Engineer: The target is a carboxypeptidase regulatory-like domain-containing protein from Lysobacter.

Target sequence: MKRSIFAVAAFSLLAFSAQAQQSAGNLMGYNKPGDTVEVSGVGTGYHREITVEAETGKWMIRQVPIGTYHIVVKHADGTADAPKGIAVKAGTTARIK

Starting nanobody, numbered sequentially along the chain: QVQLQESGGGLVQPGGSLRLSCAASGRTEGILYISWFRQAPGKEREFVAVAYWRGGSAFYADSVQGRFTVSRDDAKNTVYLQMNSLKPEDTAVYYCAILALDSGGGFHPYWGQGTQVTVSA

Analyst: Every structure here, and every gain, loss or lack of change, is computed rather than measured.

Engineer: The first trial puts L32R in the binder's CDR1 and V50I in CDR2. What happens?

Analyst: The modelled interaction gets weaker. In the parent sequence, Leu32 rests against the target's Ser40, Val42 and His70, and Val50 against its Pro83. The variant has no reliable placement. A long, charged arginine may suit that patch poorly, but either mutation could be responsible.

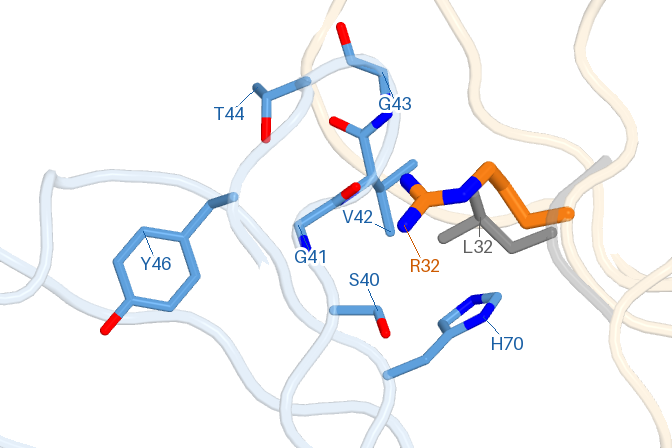
L32R laid onto the earlier pose near target Ser40, Val42 and His70, with the old side chain gray, the new one orange and target residues blue. The close-ups each come from a single predicted structure, whose polar contacts are dashed; the text goes by what most predictions agree on, which may be fewer bonds.

Engineer: What about F59M in CDR2 with F107I in CDR3?

Analyst: This pair weakens the modelled interaction. The binder's Phe59 lies against target Lys74 and Ala80, while Phe107 covers target Thr68, His70, Gly85 and Ile86. With both rings replaced, the pose is uncertain, and the two effects can't be separated.

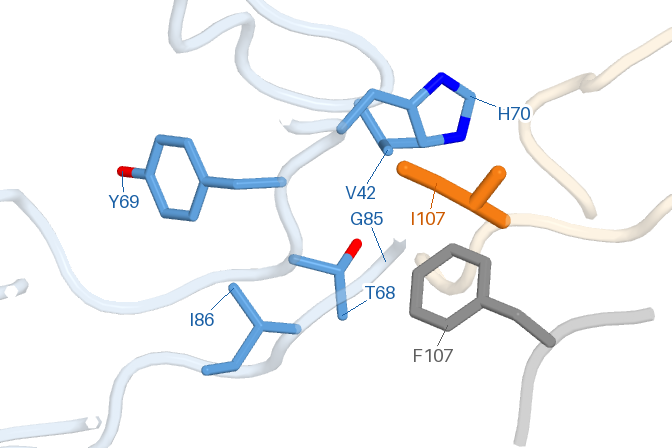
F107I laid onto the earlier pose near target Thr68, His70, Gly85 and Ile86.

Engineer: And L99V alone, in CDR3?

Analyst: The modelled interaction is weaker. The binder's Leu99 reaches the target's His70, Pro83 and Lys84, and with valine no dependable pose emerges. Valine is also hydrophobic but shorter, so reach probably matters here.

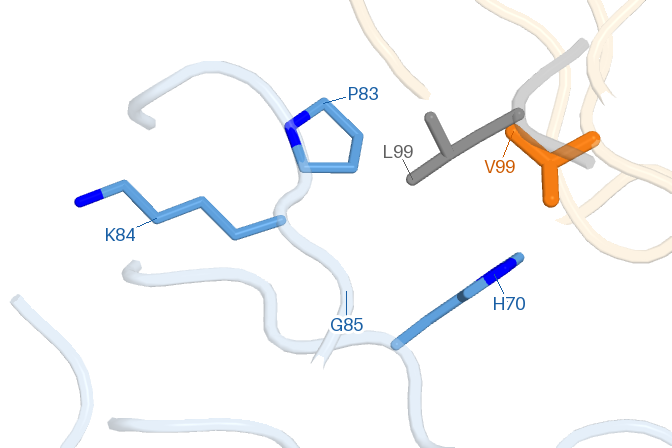
L99V laid onto the earlier pose near target His70, Pro83 and Lys84.

Engineer: How does L32H with V50Y fare?

Analyst: It gives a weaker modelled interaction, so the starting design remains the parent sequence. Rings replace the aliphatic side chains facing target Val42 and Pro83. They may be awkward fits, though the placement is too uncertain to show it.

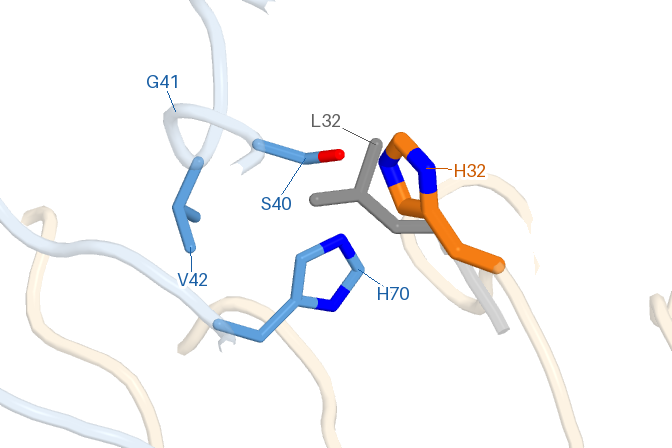
L32H near target Ser40, Val42 and His70.

Engineer: The next trial combines L32I with Y52R in CDR2.

Analyst: The modelled interaction gets much stronger, and both mutations enter the parent sequence. Ile32 keeps leucine's contacts with target Ser40, Val42 and His70. Where Tyr52 hydrogen-bonds to target Glu38, Arg52 forms a salt bridge and also hydrogen-bonds to target Ser40. The binder's Tyr33, Val50 and Phe59 gain packing against target Glu38, Val72 and Gly78, respectively. Charge pairing is a plausible cause, although this trial doesn't isolate it.

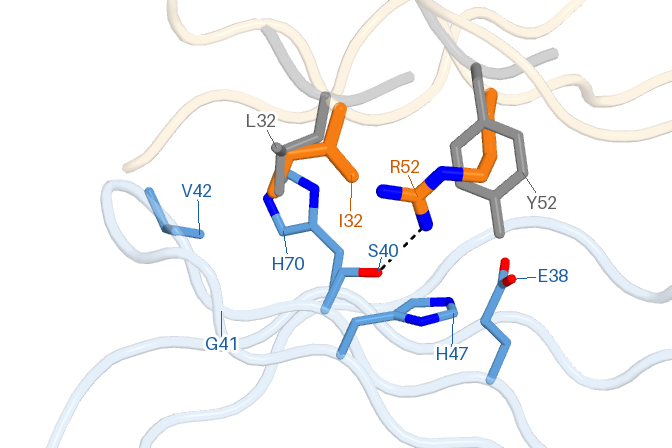
L32I and Y52R with target Glu38, Ser40, Val42 and His70.

Engineer: From there, what do I32L and R52D do?

Analyst: They make the modelled interaction much weaker. The pose shifts, neither new residue holds a steady contact, and the binder's Phe37 and Val50 lose target Ala82 and Val72, respectively. Aspartate removes the salt bridge and probably repels target Glu38, though the leucine may contribute too.

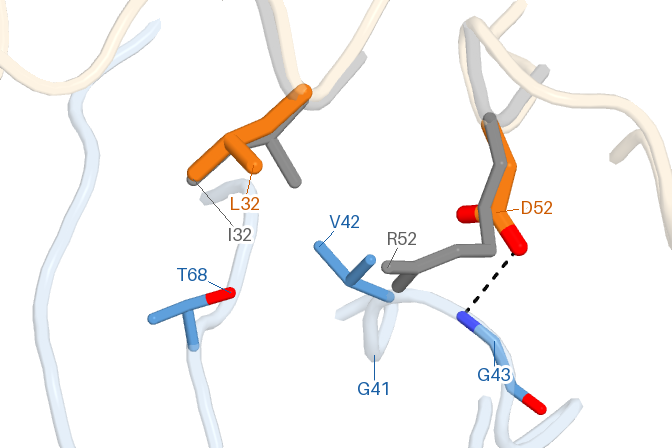
I32L and R52D, with the old binder laid onto the new pose near target Gly41, Val42, Gly43 and Thr68.

Engineer: What comes of A100S and F107T, both in CDR3?

Analyst: A stronger modelled interaction, and both are carried forward. Ala100 has no lasting contact, whereas Ser100 makes a backbone hydrogen bond to target His70. Thr107 gives up phenylalanine's broad coverage and only grazes target Gly85. The contacts don't fully explain the gain; perhaps the loop settles better without the ring.

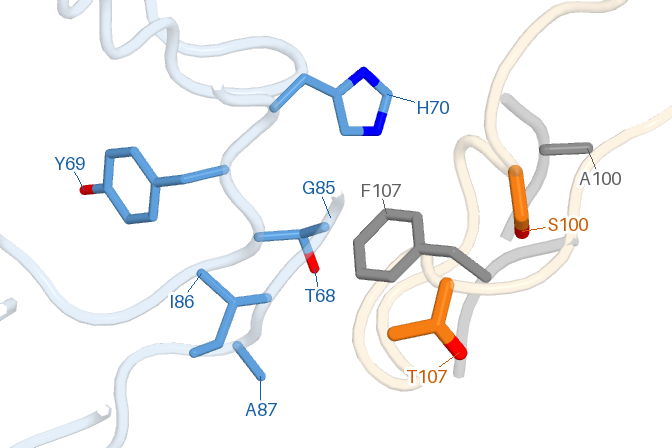
F107T and A100S near target Thr68, His70, Gly85 and Ile86.

Engineer: Suppose the binder takes Y33F in CDR1, along with F59N.

Analyst: Then the modelled interaction weakens sharply. Tyr33 hydrogen-bonds to target Glu38 and Ser40 and leans on His70 and Val72. The variant docks differently, with Phe33 against target Val42, Thr68, Tyr69 and His70. Asn59 bonds to target Ser40, far from Phe59's place along Lys74 and Gly78 to Ala80. Losing either the hydroxyl at 33 or the ring at 59 could unseat the binder.

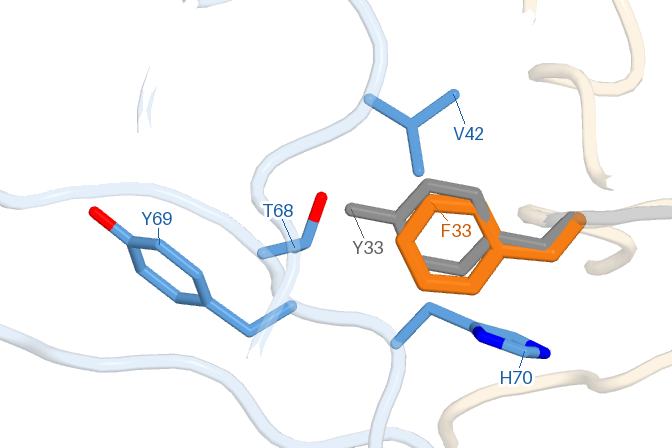
Y33F, with the old binder laid onto the new pose near target Val42, Thr68, Tyr69 and His70.

Engineer: How about I32L with D102N in CDR3?

Analyst: The modelled interaction comes out far weaker. Leu32 touches the same target residues as isoleucine, and Asn102 loses only aspartate's faint contact with target Thr68. Elsewhere, the binder's Thr107 settles against target Gly85, but Val50 loses target Val72 and Ser100 loses its bond to target His70. These modest changes don't clearly account for so large a drop.

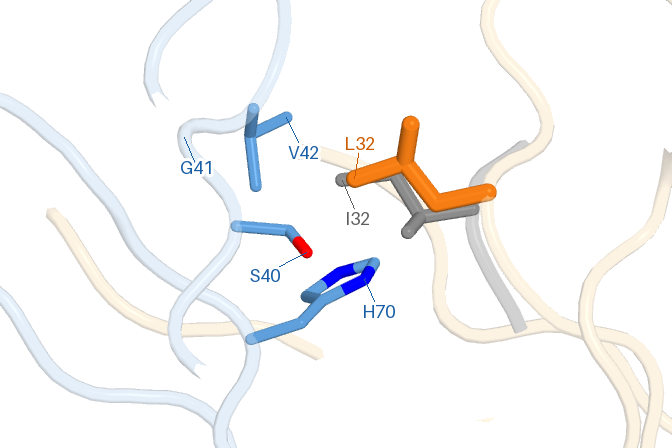
I32L beside target Ser40, Val42 and His70.

Engineer: And Y33T together with G105Q in CDR3?

Analyst: That leaves the modelled interaction much weaker, with no trustworthy pose. Threonine keeps a hydroxyl but is probably too short to span target Glu38, Ser40, His70 and Val72 as tyrosine does. Glutamine also adds bulk where the binder's Gly105 skims target Gly85 and Ile86, so the cause may be shared.

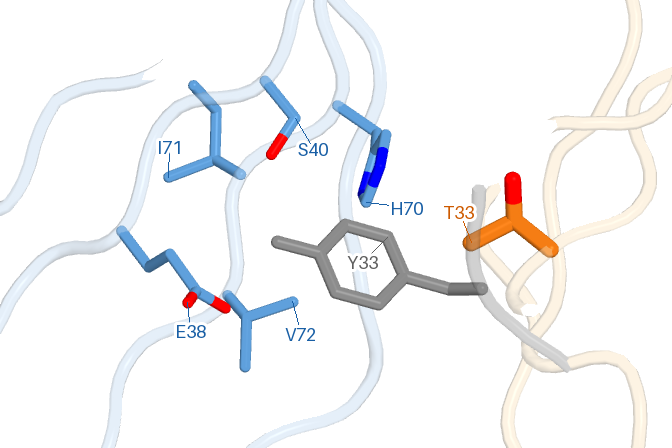
Y33T near target Glu38, Ser40, His70 and Val72.

Engineer: What is the effect of I32S plus S100G?

Analyst: A large weakening of the modelled interaction. Ser32 hydrogen-bonds to target His70 but lacks isoleucine's contacts with Ser40 and Val42. Gly100 loses the backbone bond to His70, possibly because glycine loosens the loop. The binder's Arg52 also trades its salt bridge with target Glu38 for a hydrogen bond to target His47. The new polar contacts apparently don't make up for the losses.

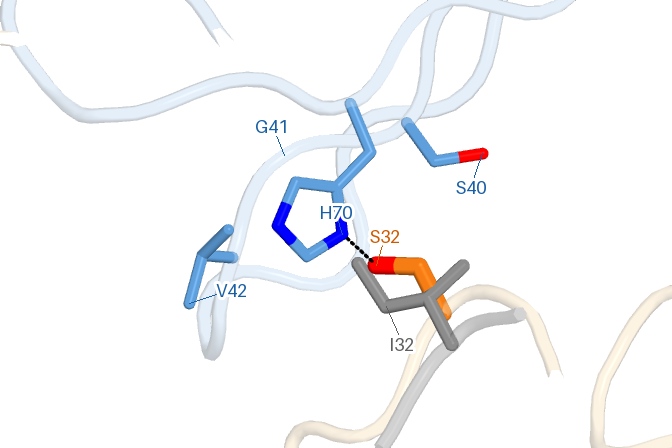
I32S beside target Ser40, Val42 and His70.

Engineer: This trial pairs F59Y with L99V.

Analyst: The modelled interaction becomes much weaker. Tyr59 preserves phenylalanine's contacts, and the binder's Arg52 gains a bond to target His47. Val99, however, loses target Pro83 and Lys84 and only brushes His70. Since L99V is unfavorable by itself in the starting design, it is the likelier cause.

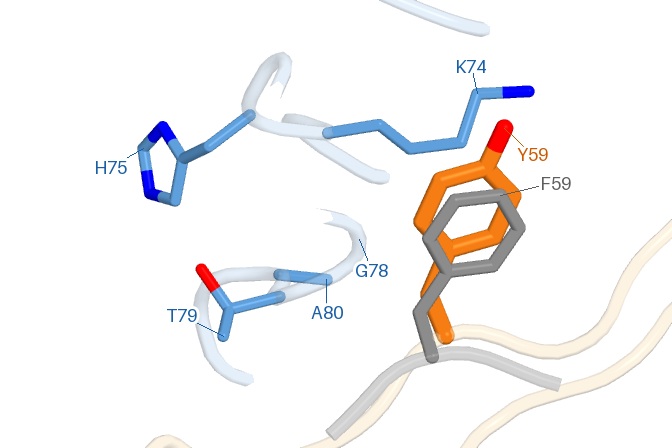
F59Y beside target Lys74, Gly78, Thr79 and Ala80.

Engineer: What if L99S comes with S100N?

Analyst: The modelled interaction loses a great deal of strength. Ser99 hydrogen-bonds to target His70 but no longer reaches Pro83 or Lys84, and Asn100 has no steady contact. The binder's Gln65 picks up target Gly78, while Phe37 and Val50 lose target Ala82 and Val72. This fits a need for leucine's length at 99, although the mutations aren't separated.

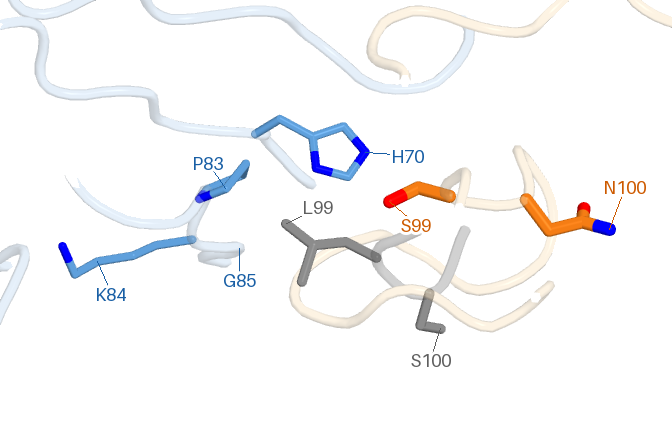
L99S and S100N near target His70, Pro83 and Lys84.

Engineer: What does R52Y do on its own?

Analyst: It makes the modelled interaction far weaker. Tyr52 still hydrogen-bonds to target Glu38, but the salt bridge and the bond to target Ser40 disappear. The binder's Tyr33 loses its packing against Glu38, Val50 loses target Val72, and Ser100 loses target His70. This isolates arginine's contribution, and suggests that its charge pairing also helps seat the rest of the interface.

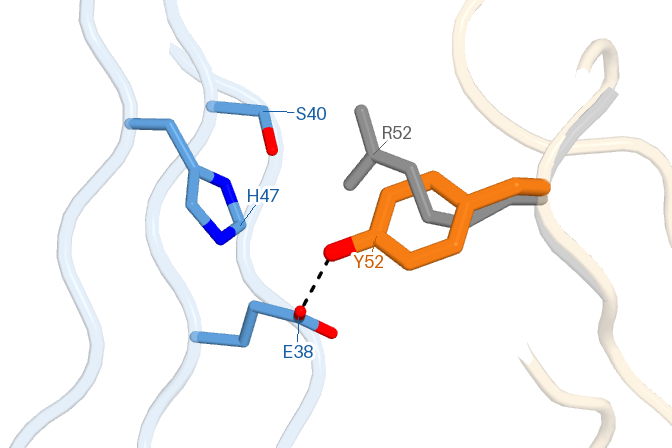
R52Y with target Glu38, Ser40 and His47.

Engineer: And L101A, in CDR3?

Analyst: The modelled interaction is essentially unchanged, and the parent sequence keeps leucine. By now Leu101 only brushes target Val42 and His70, so alanine, with no steady contact, probably sacrifices little. The binder's Thr107 gains packing against target Gly85, while Ser100 loses its bond to His70, suggesting that this bond alone isn't decisive.

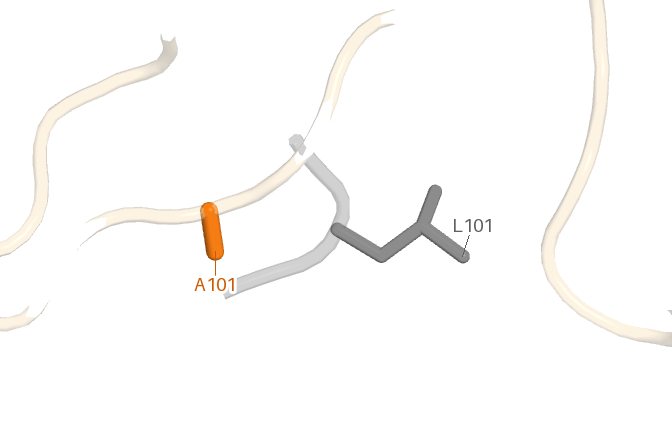
L101A, with the old binder laid onto the new pose and no target residue close enough to be drawn.

Engineer: What happens with P109Y, also in CDR3?

Analyst: The modelled interaction gets stronger, and tyrosine joins the parent sequence. Pro109 makes no lasting contact, whereas Tyr109 hydrogen-bonds to the backbone of target Pro83. Its length probably brings a hydroxyl within reach of that carbonyl, though removing proline may also relax the loop.

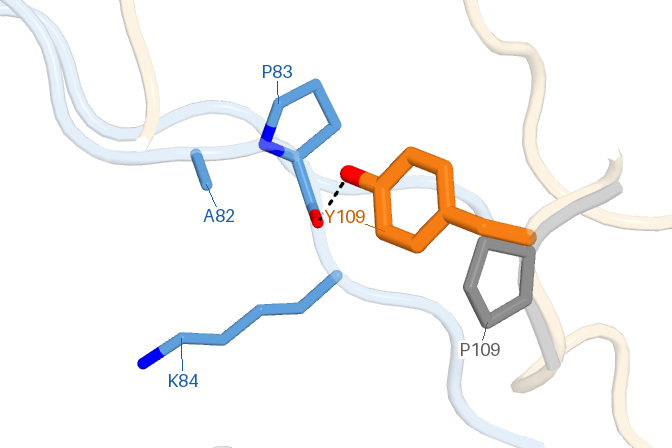
P109Y beside target Ala82, Pro83 and Lys84.

Engineer: How does Y33E turn out?

Analyst: The modelled interaction is much weaker, and the binder has no reliable placement. Glutamate removes the ring that lies against target His70 and Val72, and puts a negative charge where tyrosine bonds to target Glu38. Lost packing and repulsion are both plausible reasons.

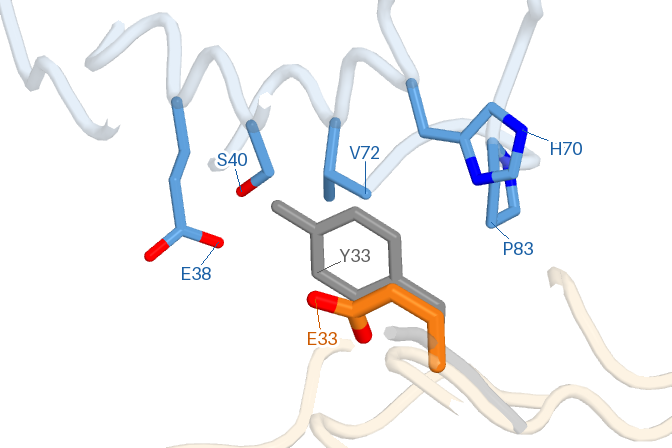
Y33E laid onto the earlier pose near target Glu38, Ser40, His70 and Val72.

Engineer: Which design is best overall?

Analyst: The one carrying L32I, Y52R, A100S, F107T and P109Y. Its modelled interaction is much stronger than the starting design's, and its interface is predicted with confidence.

Final sequence: QVQLQESGGGLVQPGGSLRLSCAASGRTEGIIYISWFRQAPGKEREFVAVARWRGGSAFYADSVQGRFTVSRDDAKNTVYLQMNSLKPEDTAVYYCAILSLDSGGGTHYYWGQGTQVTVSA

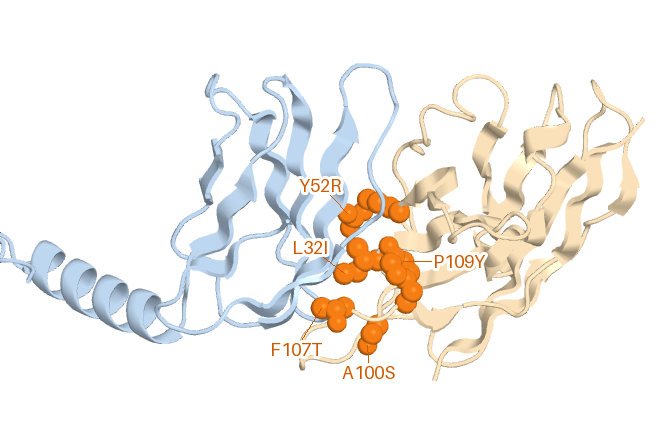
The whole final complex, with the target pale blue, the binder pale orange and side chains that differ from the start as orange spheres.

Engineer: So what does this target want from a binder?

Analyst: The predictions favor arginine at binder position 52 and tyrosine at 33, both engaging target Glu38 and Ser40. They favor hydrophobic packing around these: isoleucine at 32 against target Val42 and His70, and leucine at 99 reaching His70 and Pro83. Tyrosine at 109 adds a bond to the target's backbone. Valine at 50 and phenylalanine at 59 are worth keeping, though neither is varied alone.

Serine at 100 and threonine at 107 are favored as a pair, while 101 tolerates alanine. In the final model, binder residues 102, 103 and 105 make backbone hydrogen bonds to target Thr68. The framework takes part too, with Phe37, Phe47, Tyr60 and Gln65 meeting the target's loop from Asp77 to Pro83.

The predictions argue against acidic residues facing target Glu38, a shorter side chain at 99, and giving up hydrophobic packing for an isolated hydrogen bond.